# Designing an antibody Fv against a helix-turn-helix protein

This site on a helix-turn-helix protein from Bacillota poses a mixed chemical problem. Carboxylates, lysines and exposed backbone lie among tyrosines and aliphatic side chains, so a binder must cover nonpolar surface while compensating nearby polar groups for the water they lose.

Target sequence: MNKNYIQIIRELREDNDYTQQQIAEKLGTSQTMYARYERGASELPIRHLIALSKLYGVSTDYILGLSKSK

Starting Fv: VH: QVQLQQSGAEVKKPGESLKISCKGSGYTFTSYAIGWVRQMPGKGLEWMGIIFPGDSDTRYSPSFQGQVTISADKSISTAYMQWSSLKASDTAMYYCARVKYRRVEDGYLFIPNKENIWGQGTMVTVSS VL: DIQMTQSPSTLSASVGDRVTITCRASQSVGAKVAWYQQKPGKAPKLLIYQASFLQSGVPSRFSGSESGTEFTLTISSLQPDDFATYYCQQLYDLPFTFGQGTKLEIK

All structures here are computed, as is every judgment of whether a change helps, harms or preserves binding; nothing is measured. Binder residues carry the prefix VH or VL, and residues without a prefix belong to the target. Numbering runs sequentially along each chain and follows no antibody scheme. Each mutant is built on and compared with the current lead, initially the starting Fv.

## 1. VH D106S

VH D106S likely disfavors complex formation and is not kept. In CDR-H3, the aspartate rests against S69 and hydrogen-bonds to the backbone of K70. The shorter serine only grazes them, and neighboring VH E105 loses its hydrogen bond to S69. The aspartate's reach appears to help secure the target's C-terminal tail.

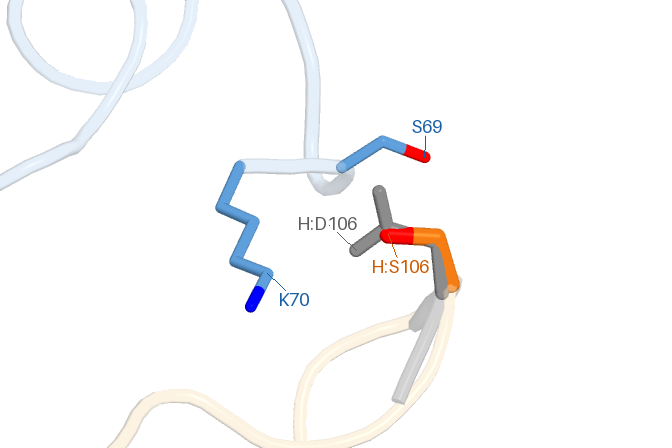
VH D106S beside target S69 and K70, with the old side chain in gray, the new one in orange and target residues in blue. Each close-up shows one of several predicted models, with close polar atoms joined by dashes; only those that persist from model to model count as bonds in the text.

## 2. VH K114T

VH K114T leaves the Fv an about equally good predicted binder, so the current lead stands. Threonine gives up this CDR-H3 lysine's packing and salt bridge with D17, while VH N113 gains a hydrogen bond to the same aspartate. The new bond may compensate, or the salt bridge may be worth little.

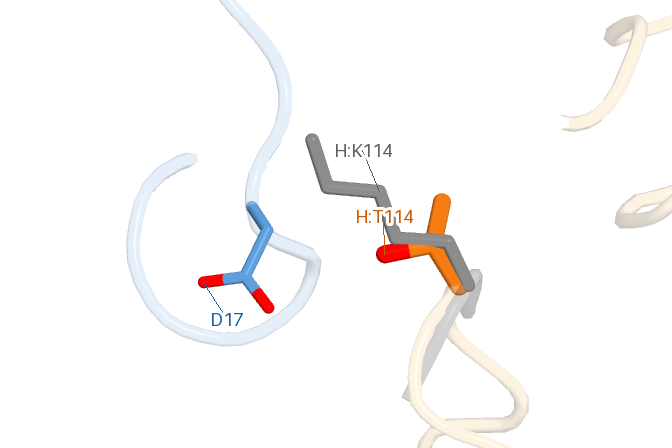
VH K114T beside target D17.

## 3. VH I111R

The thing to know about VH I111R is that it greatly weakens the modelled interaction, and it is dropped. The CDR-H3 isoleucine lies against D15 and N16. Arginine forms a salt bridge with D15 and a hydrogen bond to its backbone, but no longer covers N16. Meanwhile VH K100 loses its contacts with D15, and VH E105 its bond to S69. The added charge seems to displace an existing partner of D15.

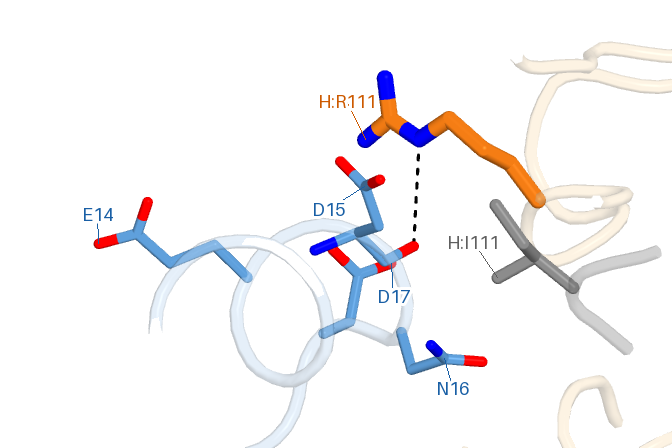
VH I111R with target E14, D15, N16 and D17.

## 4. VH P112G/VL K32L/VL F96L

Carrying VH P112G/VL K32L/VL F96L, the binder is expected to attach more firmly, and this mutant becomes the current lead. In CDR-H3, glycine makes a backbone hydrogen bond to N16 where proline has no steady contact, perhaps because the backbone is freer. In CDR-L1, leucine trades lysine's hydrogen bond to the Y56 backbone for packing across both Y56 and G57. VL 96, in CDR-L3, has no lasting target contact either way.

Elsewhere, VL Y92 gains a backbone hydrogen bond to K70, while the links from VH E105 to S69, VH N113 to N16 and VL E66 to K26 lapse. No single replacement can take the credit.

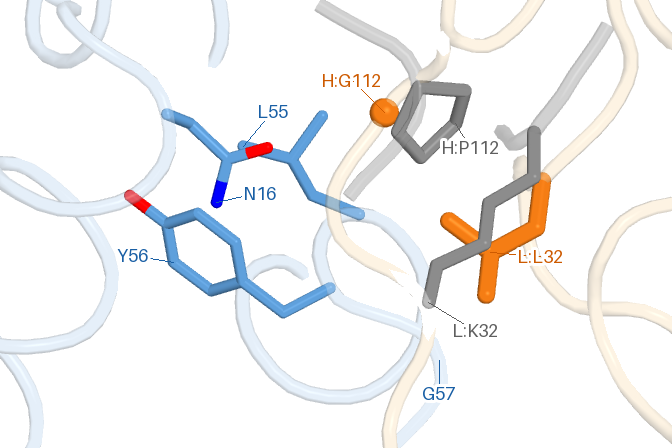
VL K32L and VH P112G with target N16, L55, Y56 and G57.

## 5. VH L109Y/VL Q50F/VL F53M

On this prediction, VH L109Y/VL Q50F/VL F53M would make binding weaker, so the set is discarded. The CDR-H3 tyrosine keeps leucine's contact with V58, exchanges K70 for L12, and hydrogen-bonds to N16 and the Y56 backbone. In CDR-L2, the new phenylalanine spreads beyond Y18 onto N16, L55 and Y56, while methionine keeps Y18 but swaps K26 and L55 for Q22.

VL A31 shifts its backbone hydrogen bond from K54 to L55, and VH K100 loses its bond to D15. The added bulk may unseat these contacts, though the effects of the replacements cannot be separated here.

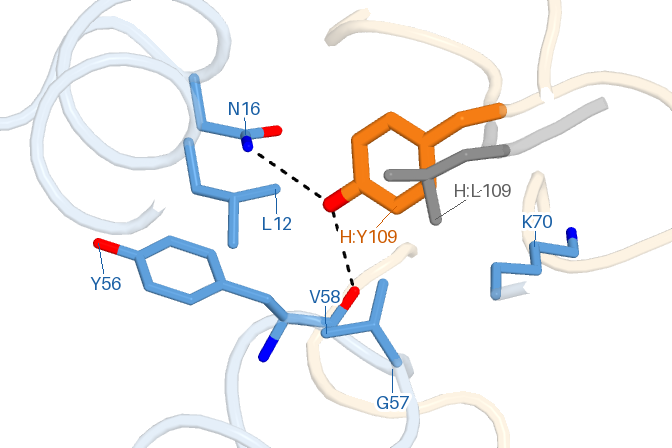
VH L109Y with target L12, N16, Y56, G57, V58 and K70.

## 6. VL L32N

VL L32N leaves the binder's computed hold far looser than the current lead's, and leucine stays. Where leucine covers Y56 and G57, asparagine merely brushes L55, Y56 and G57, and VH I111 also comes away from N16. The two side chains are similar in size, which suggests that nonpolar character matters here.

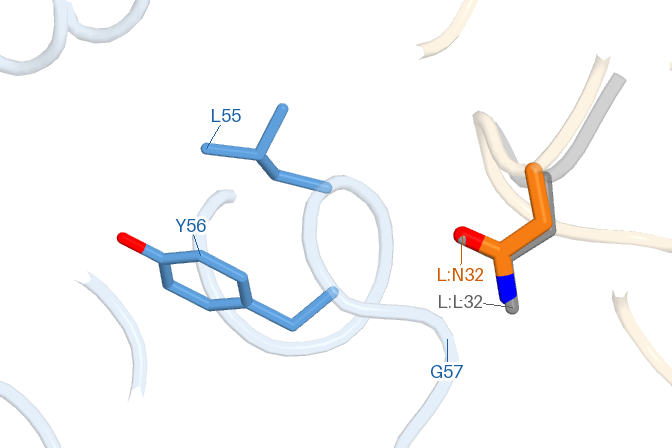
VL L32N beside target L55, Y56 and G57.

## 7. VL L32D

VL L32D likely disfavors complex formation strongly and is also dropped. The mutant cannot be placed reliably on the target, so its contacts are unknown. A short carboxylate would plausibly be costly to dehydrate against Y56 and G57, and it lacks the hydrocarbon that leucine and the original lysine offer.

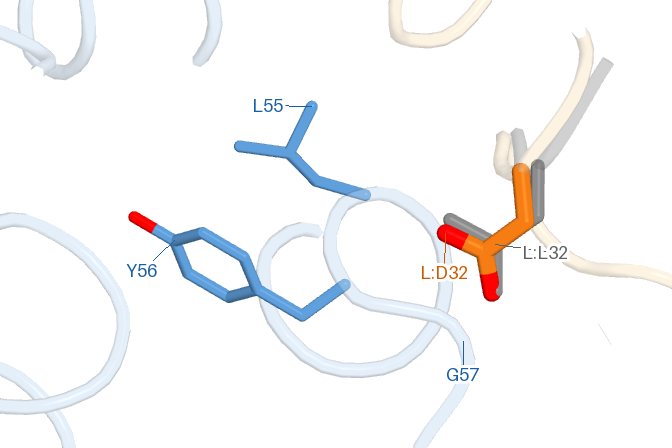
VL L32D with target L55, Y56 and G57.

## 8. VL S52D

VL S52D leaves the Fv about as good a binder in the prediction, and serine is retained. At this CDR-L2 position, a hydrogen bond to K26 becomes a salt bridge. The cost of desolvating the charges may cancel their attraction.

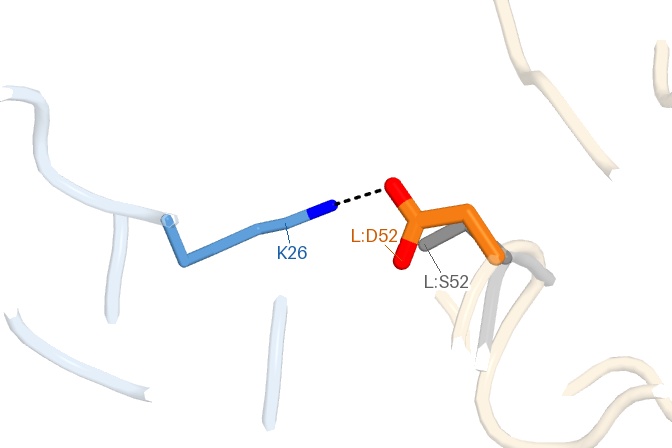
VL S52D beside target K26.

## 9. VH E115L/VL G30Q/VL S52M

The main point about VH E115L/VL G30Q/VL S52M is that it sharply weakens the predicted interaction, so none of it carries forward. In CDR-H3, leucine loses glutamate's faint contact with D15. In CDR-L1, glutamine reaches G57, whereas glycine only skims K54. Methionine in CDR-L2 forfeits serine's hydrogen bond to K26.

Although VH E105 gains contacts with S69, VH K100 loses its bond to D15, VH V104 leaves Y62 and VH L109 leaves K70. This suggests a disturbed CDR-H3, without showing which replacement is responsible.

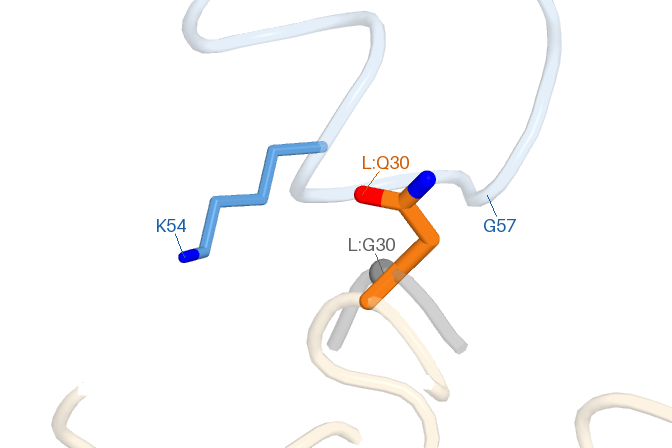
VL G30Q with target K54 and G57.

## 10. VH L109F

Carrying VH L109F, the binder is predicted to attach less firmly, and the current lead stands. Phenylalanine keeps leucine's contacts with V58 and K70 and adds L12 and Y62. VL Y92 also settles against K70, but VH Y108 loses its backbone hydrogen bond to that residue. The ring may touch more surface at the expense of the loop's fit.

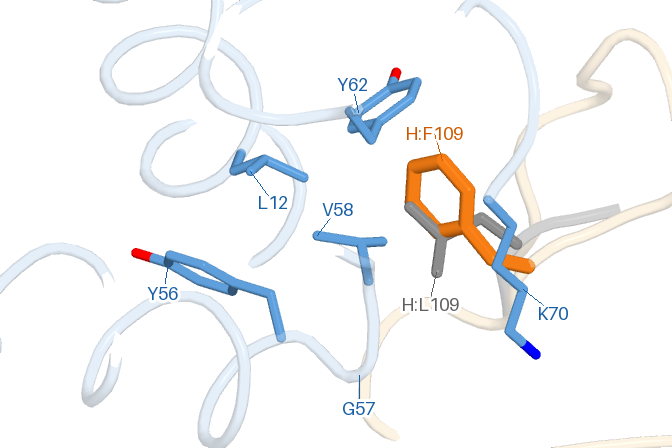
VH L109F among target L12, Y56, G57, V58, Y62 and K70.

## 11. VL Y92Q

On this prediction, VL Y92Q would make binding little different, so tyrosine stays. Both residues at this CDR-L3 position lie against G57 and bond to K70 through their own backbone. Glutamine adds a hydrogen bond to the G57 backbone without evident benefit. The aromatic ring appears dispensable.

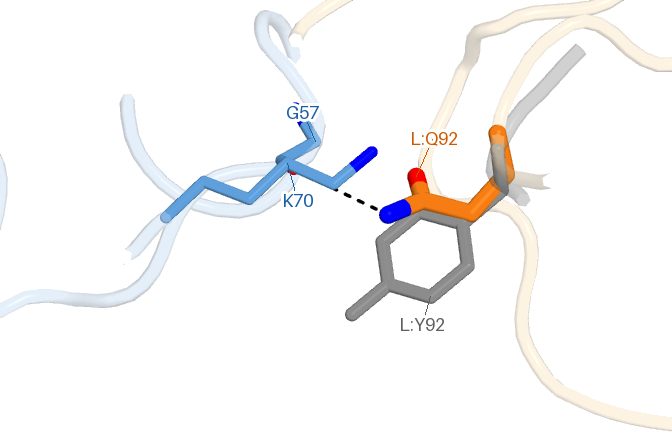
VL Y92Q beside target G57 and K70.

## 12. VH L109Y

VH L109Y alone leaves the modelled hold on the target looser than that of the current lead, and is rejected. Tyrosine retains V58 and K70, adds packing against L12 and Y56, and again hydrogen-bonds to N16 and the Y56 backbone. VL Y92, however, loses contact with G57. Both aromatic replacements fare worse despite their extra contacts, suggesting that this space suits the smaller leucine.

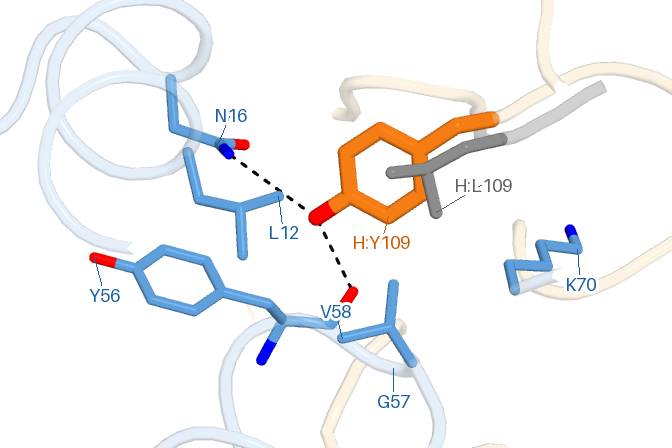
VH L109Y among target L12, N16, Y56, G57, V58 and K70.

## 13. VL Y49M

VL Y49M likely favors complex formation and joins the current lead. This framework tyrosine, just before CDR-L2, rests on Y18, which methionine scarcely reaches. The contacts do not explain the gain.

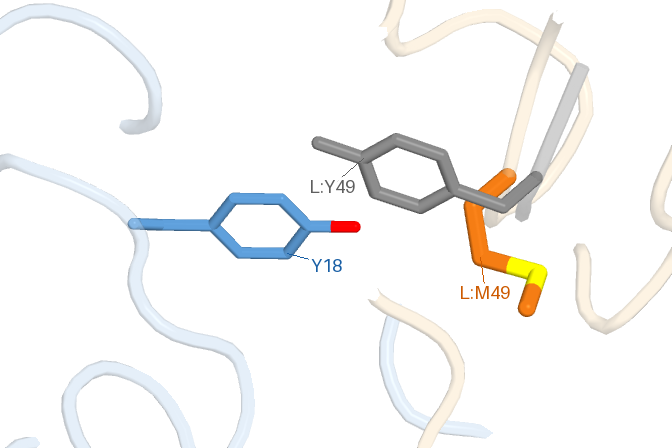
VL Y49M beside target Y18.

## 14. VH L109F/VL A31L/VL F53Q

VH L109F/VL A31L/VL F53Q leaves the Fv a much weaker predicted binder and is discarded. No reliable bound arrangement emerges, so only the old contacts can be described. VH L109 touches V58, VL A31 in CDR-L1 pairs with the K54 backbone and lies against L55, and VL F53 spans Y18, Q22, K26 and L55. VH L109F is already unfavorable alone; crowding at VL 31 or losing the VL 53 ring may add to the cost.

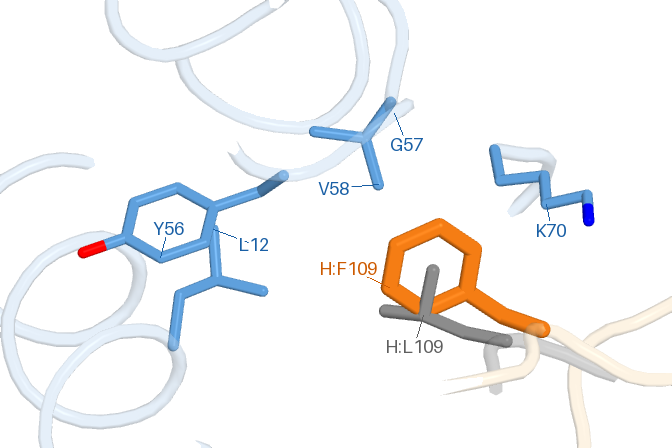
VH L109F, with the mutant laid onto the earlier design's pose, among target L12, Y56, G57, V58 and K70.

## 15. VL Q50N

The thing to know about VL Q50N is that it strengthens the computed interaction, making this mutant the current lead. Glutamine hydrogen-bonds to N16 and leans on Y18, while asparagine, one methylene shorter, hydrogen-bonds to both. VH N113 also gains packing against N16, and framework residue VL E66 against K54. The shorter amide may let the surfaces settle closer together.

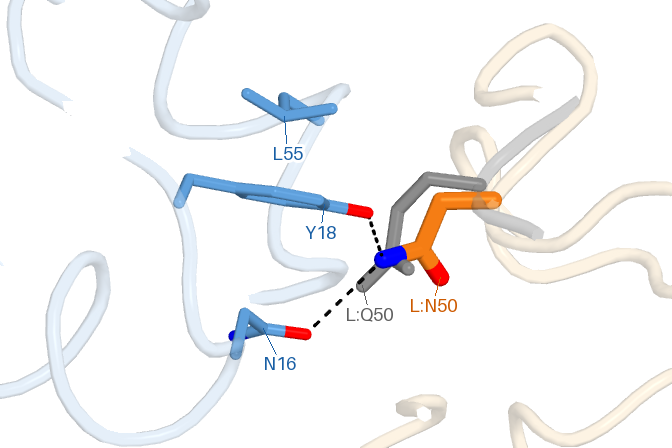
VL Q50N with target N16, Y18 and L55.

## 16. VL F53L

Carrying VL F53L, the binder is expected to attach far less firmly, so phenylalanine stays. Its ring bridges Y18, K26 and L55, whereas leucine reaches only Y18. VH N113 comes off N16, and a salt bridge gained between VL E66 and K54 does not make up the difference. Hydrophobicity alone seems insufficient without the ring's breadth.

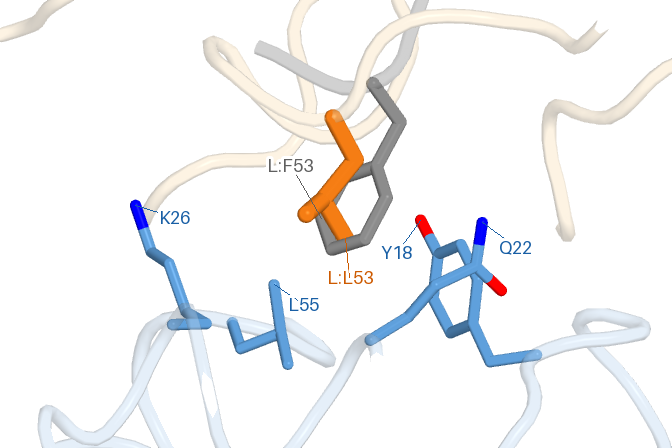
VL F53L with target Y18, Q22, K26 and L55.

## The resulting design and what the target wants

The best design is mutant 15, which carries VH P112G and VL K32L/Y49M/Q50N/F96L. It is predicted to bind far better than the starting Fv, and its interface is modelled with confidence.

Final Fv: VH: QVQLQQSGAEVKKPGESLKISCKGSGYTFTSYAIGWVRQMPGKGLEWMGIIFPGDSDTRYSPSFQGQVTISADKSISTAYMQWSSLKASDTAMYYCARVKYRRVEDGYLFIGNKENIWGQGTMVTVSS VL: DIQMTQSPSTLSASVGDRVTITCRASQSVGALVAWYQQKPGKAPKLLIMNASFLQSGVPSRFSGSESGTEFTLTISSLQPDDFATYYCQQLYDLPLTFGQGTKLEIK

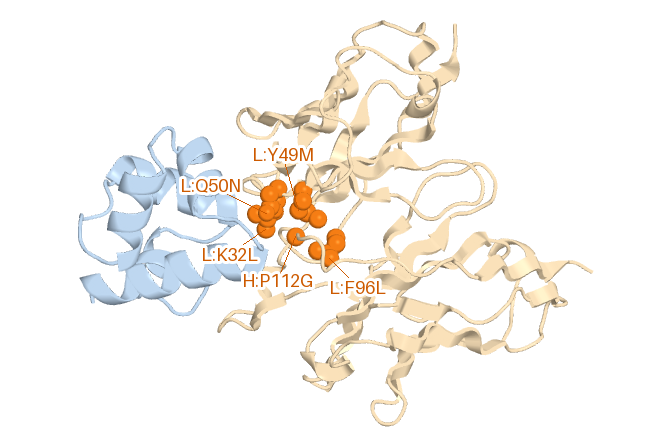
The whole final complex, with the target in pale blue, the binder in pale orange and side chains that differ from the start as orange spheres.

The predictions favor a CDR-H3 that meets the acidic E11 and D15 with VH R102, holds D15 with VH K100, and keeps nonpolar VH I111 against D15 and N16. They favor leucine at VH 109, against V58 and K70, and aspartate at VH 106 on the target's tail.

In VL, they favor nonpolar leucine at VL 32 over Y56 and G57, a short amide at VL 50 for N16 and Y18, and a broad aromatic ring at VL 53 across Y18, K26 and L55. Methionine is preferred to tyrosine at VL 49 for unclear reasons, while VH G112 and VL L96 are supported only as part of a combination. VH 114, VL 52 and VL 92 each tolerate the polar alternative tried.

The predictions argue against aromatic residues at VH 109, arginine at VH 111, short polar side chains at VL 32, and shrinking VH 106 or VL 53. Extra contacts and salt bridges are no guarantee of better predicted binding, especially when they displace interactions already in place.